User: The target is a phage regulatory CII family protein from Pseudodesulfovibrio, possibly just one domain, and the binder is a nanobody.

Target: MSTPSLTEIVRDMVLNSGVPAKAVATEIRKPYTTLLRELNPDDDGCKLGVDLLGPIMKTCGNVAPLRFLASAMEYRIVPMQNVEPDKSTLADELLDDLPALAAYHKSMLDGENLEVVNRKMHQAIIELEENFVMYRRDYMKMAG

Starting nanobody: EVQLVESGGGLVQAGGSLRLSCVASGITIKDGSLAWYRQPPGNERDWVATITQFVRLSADSVKGRFTVSRDNAKNTLYLQMNSLEPEDTATYYCWDYKNKIWGQGTLVTVSS

The predicted pose of the binder on its target:
């Protein structure tokens, strides 16, 4: 099983999104046939410009290329603007952390495999981000 | 589990308007990529419009007449169809990119 290239990840995203590839090409103001050549990983002479990566992800509504790069660099990405808190108050949201954090700690004490532990760690991080999103929202209302 | 349920289809005269709804359950549509497709009688499904968290896009054949939108509080995707033509007659489907799930469809018939 081979590791896909960034070009393959972007091609997969463009070809399998809810937006037809021709519409993606139009949105980024690039000829469709040129886009297809630039997304062909076997075409050494025709490459997608790096400045187009963001616009293509936005159009497709998908950050798979960003996730691929972060993983390759041993980083993690967390959505900042699209995290929706589960609760209506900050106090309730802070209480959501305890079960997620406990599950993460218990998975390590129980000796679960790395994939399971990593997934629980990621869930705990999402809960913490939800806390900050709600705190910022409440802070901004007080400032207005 | 995850379901998409379309409604709002029906019979309408050419030049008229309809608004289709797609209610999602089991997922939150706020940050998703969701689309409308249509299948004219005896033909394949054609893309109509897509909404992502950043953009709204429509097929050239409906641009200026159809508008995709969503109401996050109601977890509902909409398709506002204006200036309907008989060629718009089709079963309209809601589609969710993340889960690869279709709705059941709602029939729109445009009479002349």

What is the site like?

Reply: It spans helices and loops, mainly around target residues Asn16 to Glu27 and Met57 to Val63, plus the loop bearing Asn82. Numbering is sequential along each chain, not an antibody scheme. All structures and binding effects here are model predictions, and experiments might disagree. The starting nanobody, our first parent, has no reliable pose.

User: What do S33T in CDR1 and F54I in CDR2 do?

Reply: The candidate ranks lower, so the parent stays. Neither docks convincingly, leaving no contacts to explain the difference.

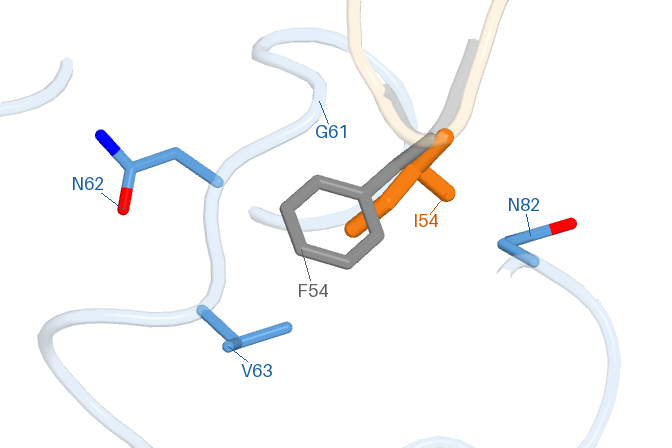
F54I near target Gly61, Asn62, Val63 and Asn82, with the old binder laid onto the new pose (old side chain gray, new orange, target blue). Only one of the repeated predictions is pictured each time, with dashes for its possible hydrogen bonds; only those that persist from model to model count as bonds in the text.

User: And T52N, in CDR2?

Reply: It far outperforms the parent in silico and replaces it. A defined pose appears, with binder Asn52 hydrogen-bonding to the backbone of target Lys58 and Thr59 and resting against Gly61. Its amide reaches farther than threonine's hydroxyl, probably enough to meet the exposed backbone at this helix end.

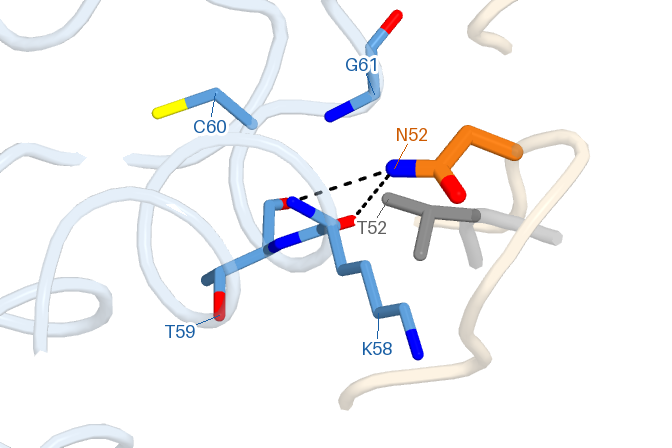
T52N beside target Lys58, Thr59, Cys60 and Gly61.

User: What about T50I with N52Y?

Reply: This candidate comes out far behind in the prediction, with no dependable pose. In the parent, binder Thr50 bonds to the target's Gly18 backbone and touches Val19. Isoleucine lacks that hydroxyl, and tyrosine may be too bulky to replace Asn52, but their effects cannot be separated.

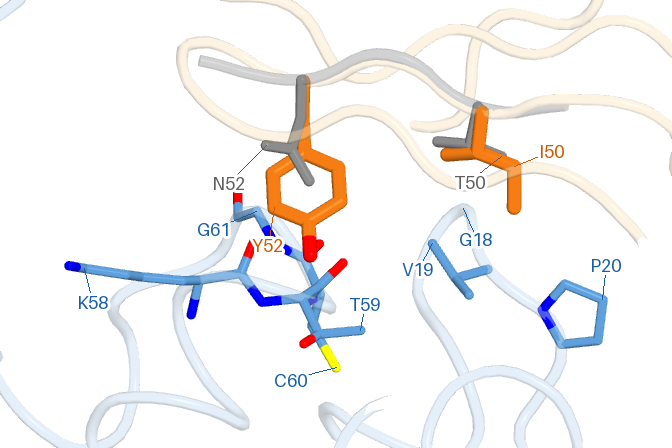
N52Y and T50I laid onto the earlier pose, near target Gly18 to Pro20 and Lys58 to Gly61.

User: N52L together with Y97D, in CDR3?

Reply: The pair is expected to reduce affinity sharply, and the pose becomes uncertain. Leucine is near asparagine in size, but its side chain cannot hydrogen-bond. Aspartate replaces binder Tyr97, which bonds to the target's Asn16 backbone and covers Asn16 to Gly18. Either loss could matter.

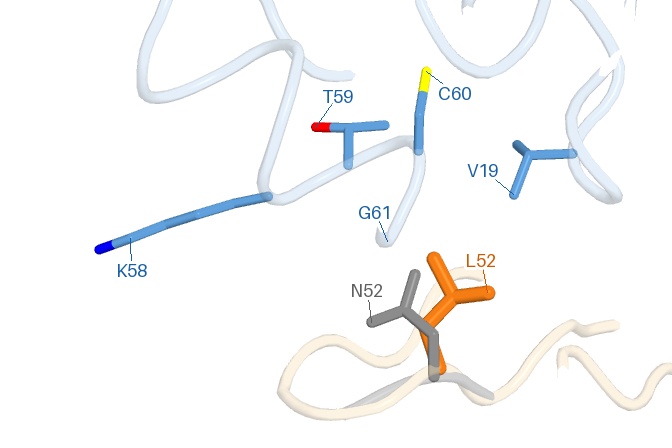
N52L near target Val19 and Lys58 to Gly61.

User: How does N52Q fare alone?

Reply: It ranks far lower, without a trustworthy pose. Glutamine keeps the amide but adds a carbon, which suggests that bonding to the target's Lys58 and Thr59 backbone depends on precise reach.

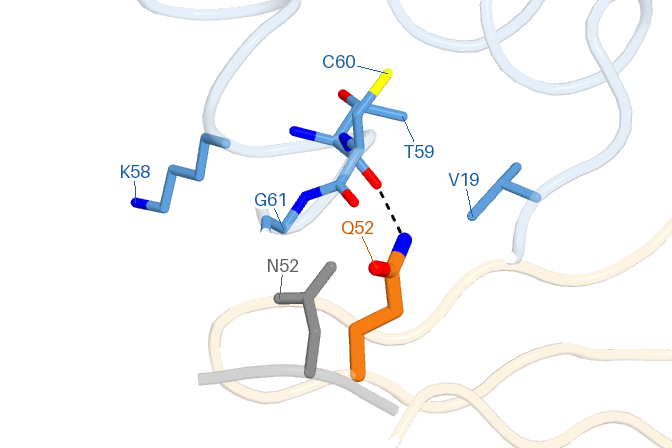
N52Q near target Val19 and Lys58 to Gly61.

User: What happens with F54E and V55G?

Reply: The candidate underperforms badly in silico and no longer docks clearly. In the parent, binder Phe54 leans on target Lys58, and Val55 on Lys58 and Thr59. Both edits strip away nonpolar surface, and glycine may also loosen CDR2.

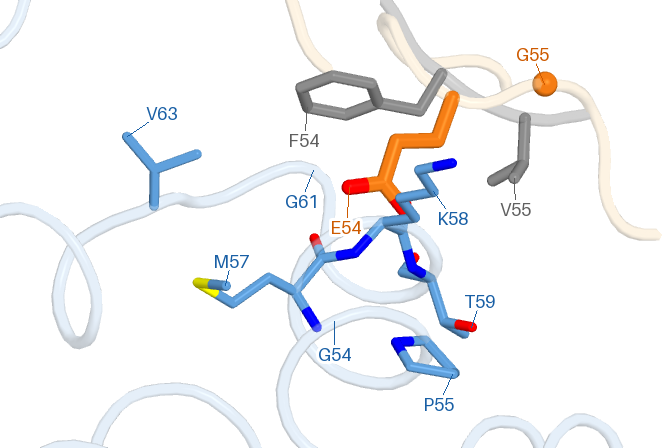
F54E and V55G laid onto the earlier pose, near target Gly54, Pro55, Met57 to Thr59, Gly61 and Val63.

User: And Q53I?

Reply: It ranks about level, and the parent stays. Either side chain only grazes target Asn82, so its polarity seems to matter little.

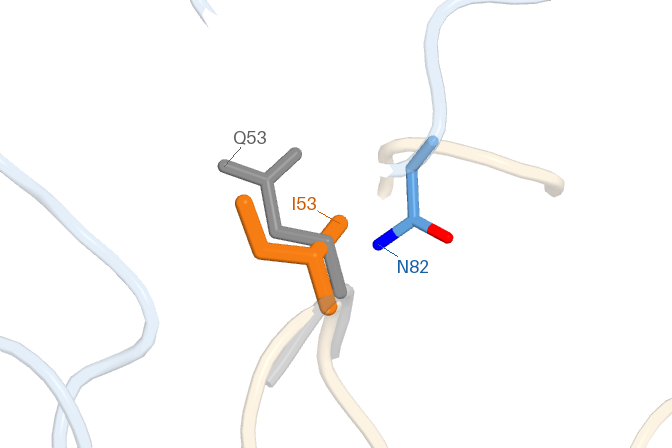
Q53I beside target Asn82.

User: Suppose N52Q is paired with L57Y?

Reply: That comes out behind in the prediction, in a different pose. Binder Gln52 bonds to the target's Gly61 backbone instead of Lys58 and Thr59. Binder Tyr57 lies against Lys58, whereas Leu57 meets Val19 and Glu27. The new arrangement apparently fails to make up for the old contacts.

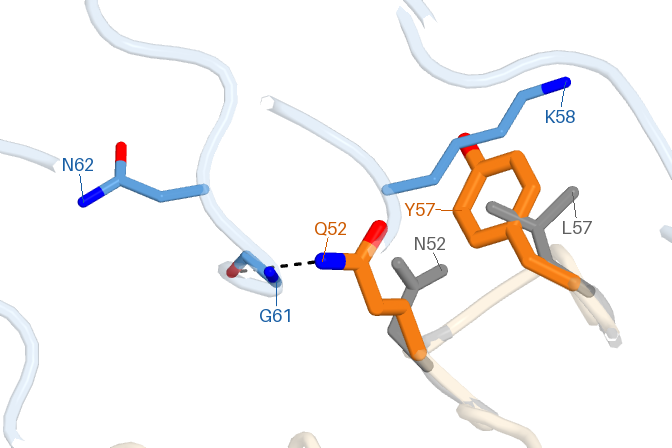
N52Q and L57Y near target Lys58, Gly61 and Asn62, with the old binder laid onto the new pose.

User: What about L57V with Y97N?

Reply: These edits are expected to enhance affinity, and the candidate becomes the parent. Binder Val57 keeps leucine's contacts with target Val19 and Glu27. Binder Asn97 covers less than tyrosine but bonds to the backbone of both Asn16 and Ser17, and binder Ser33 gains a bond to the Ser17 backbone. A small amide plausibly suits this loop, though neither edit is tested alone.

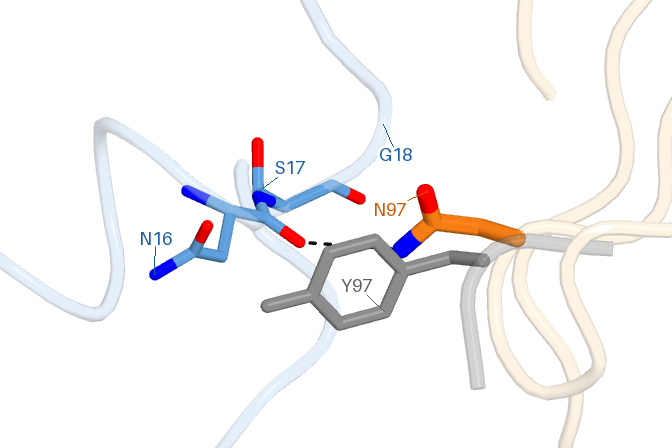
Y97N beside target Asn16, Ser17 and Gly18.

User: How do V55K and V57F compare with that parent?

Reply: The candidate ranks higher and is carried forward. Binder Lys55 gives up valine's contact with target Thr59, keeps Lys58 and forms a salt bridge with Glu27. The larger Phe57 reaches Thr59 as well as Val19 and Glu27. Elsewhere, binder Tyr37 and Lys100 gain bonds to the Gly18 and Asn16 backbone respectively, while Ser33 and Thr50 lose theirs and Asn97 stops packing against Gly18. Charge pairing and broader packing may both contribute.

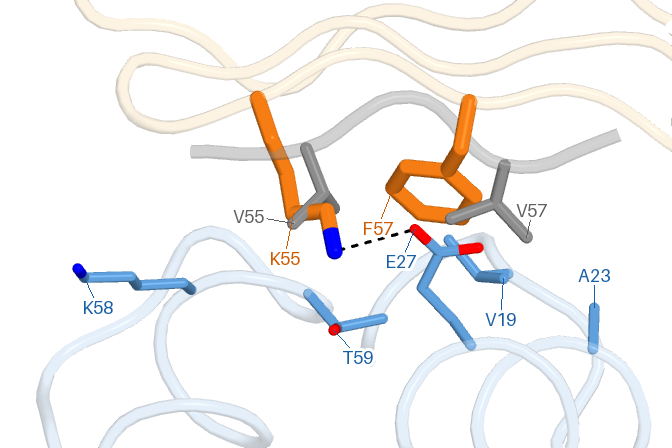
V57F and V55K near target Val19, Ala23, Glu27, Lys58 and Thr59.

User: What do T28S and D31N do in CDR1?

Reply: The prediction is roughly a tie, so neither is kept. Binder position 28 stays clear of the target. Asn31 touches target Asn82, which Asp31 does not steadily do, to no evident benefit.

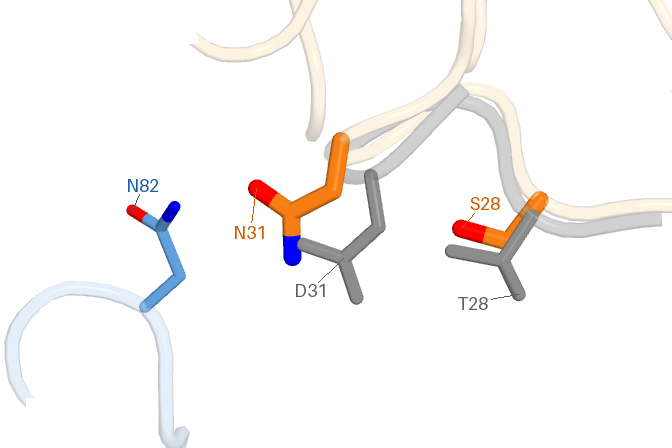
D31N and T28S, with target Asn82.

User: And N52D with F57Y?

Reply: The pair comes out far behind in the prediction, with no settled pose. Aspartate has asparagine's shape but cannot donate hydrogen bonds to the target's backbone carbonyls, a likely problem at Lys58 and Thr59. Tyrosine also adds a hydroxyl to the ring lying on Val19, Glu27 and Thr59, so the cause is not isolated.

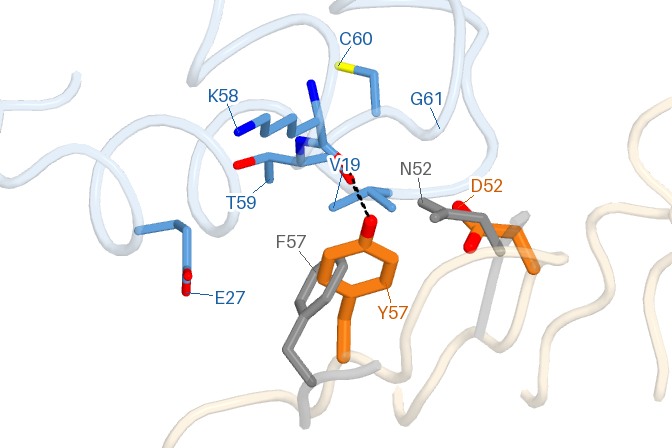
F57Y and N52D near target Val19, Glu27 and Lys58 to Gly61.

User: D31N by itself?

Reply: It performs on a par with the parent in silico and is not kept. Binder Asn31 now touches and hydrogen-bonds to target Asn82, but this possibly exposed bond seems to add little.

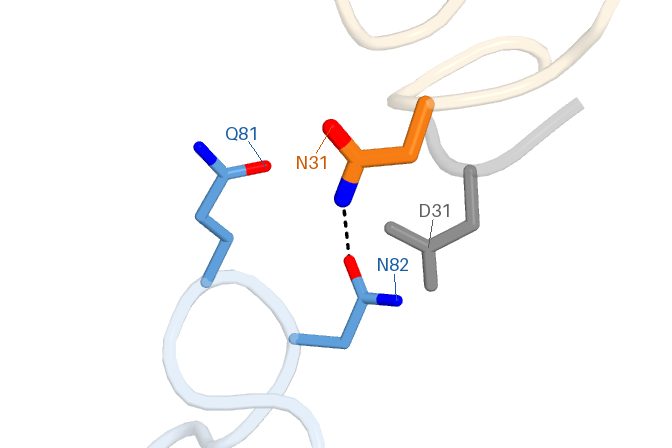
D31N near target Gln81 and Asn82.

User: What about S33D and F57V?

Reply: Expected affinity is about unchanged, and the parent stays. Binder Ser33 only brushes target Ser17 and Cys60, whereas Asp33 bonds to the Gly18 backbone, as Thr50 does again. Binder Val57 loses Thr59, which Lys55 picks up. Binder Tyr37 loses its Gly18 bond, and Asn97 trades its Ser17 and Gly18 bonds for packing on Gly18. Gains and losses appear to cancel.

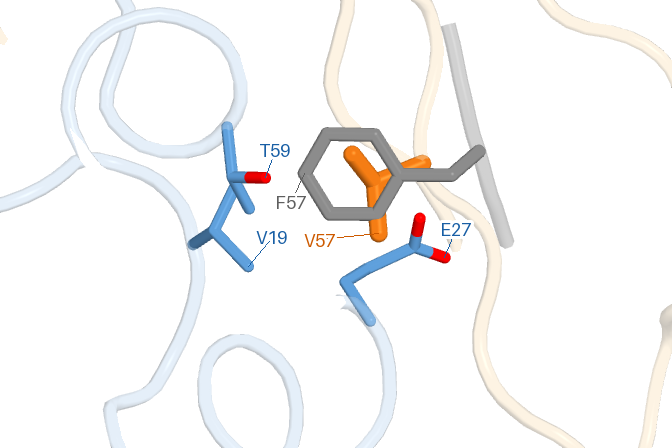
F57V beside target Val19, Glu27 and Thr59.

User: And K55R?

Reply: It ranks about the same and is not adopted. Binder Arg55 still lies along target Lys58 but exchanges the Glu27 salt bridge for a hydrogen bond to Thr59, so that bridge looks replaceable.

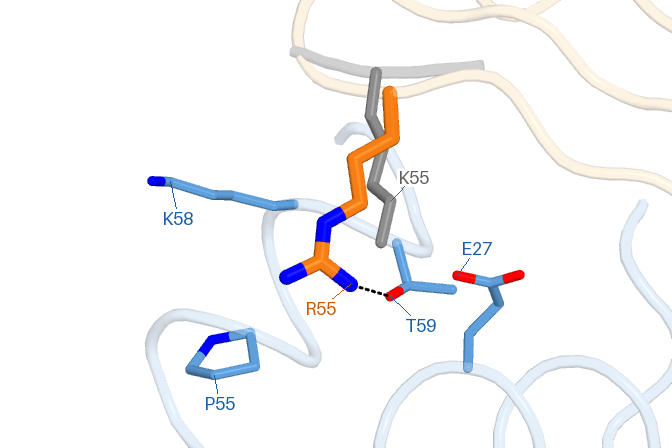
K55R near target Glu27, Pro55, Lys58 and Thr59.

User: Which design is best overall, and what does this target want?

Reply: The best carries T52N, V55K, L57F and Y97N relative to the start, which it far outperforms in silico. Confidence in its modelled interface is moderate.

Final nanobody: EVQLVESGGGLVQAGGSLRLSCVASGITIKDGSLAWYRQPPGNERDWVATINQFKRFSADSVKGRFTVSRDNAKNTLYLQMNSLEPEDTATYYCWDNKNKIWGQGTLVTVSS

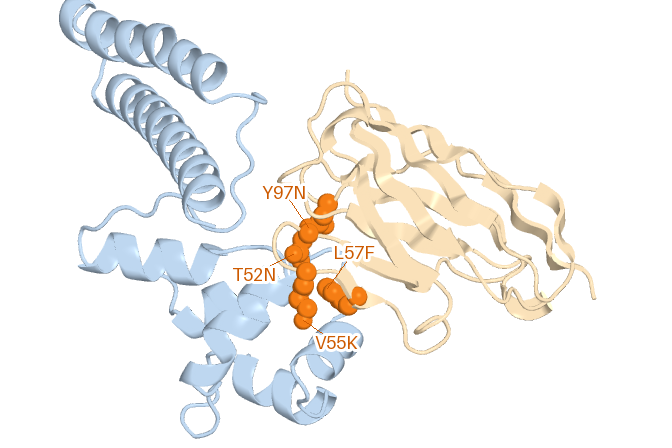
The final complex, with the target pale blue, the binder pale orange and side chains that differ from the start as orange spheres.

The predictions favor short polar side chains that meet exposed target backbone. Binder Asn52, bonding to Lys58 and Thr59, is the clearest case. Binder Asn97 does similar work along Asn16 to Gly18, supported by Tyr37 and Lys100.

Around these bonds, they favor nonpolar packing: binder Phe54 against target Lys58, Gly61 and Val63, framework Trp47 over Val19, Pro20 and Ala23, and phenylalanine or valine at 57 against Val19 and Glu27. Binder position 55 accepts lysine or arginine, while the edits at 28, 31 and 53 make little difference.

They argue against replacing Asn52, even with glutamine, since every candidate that does so ranks lower, and against stripping the nonpolar surface from binder positions 54 and 55 together.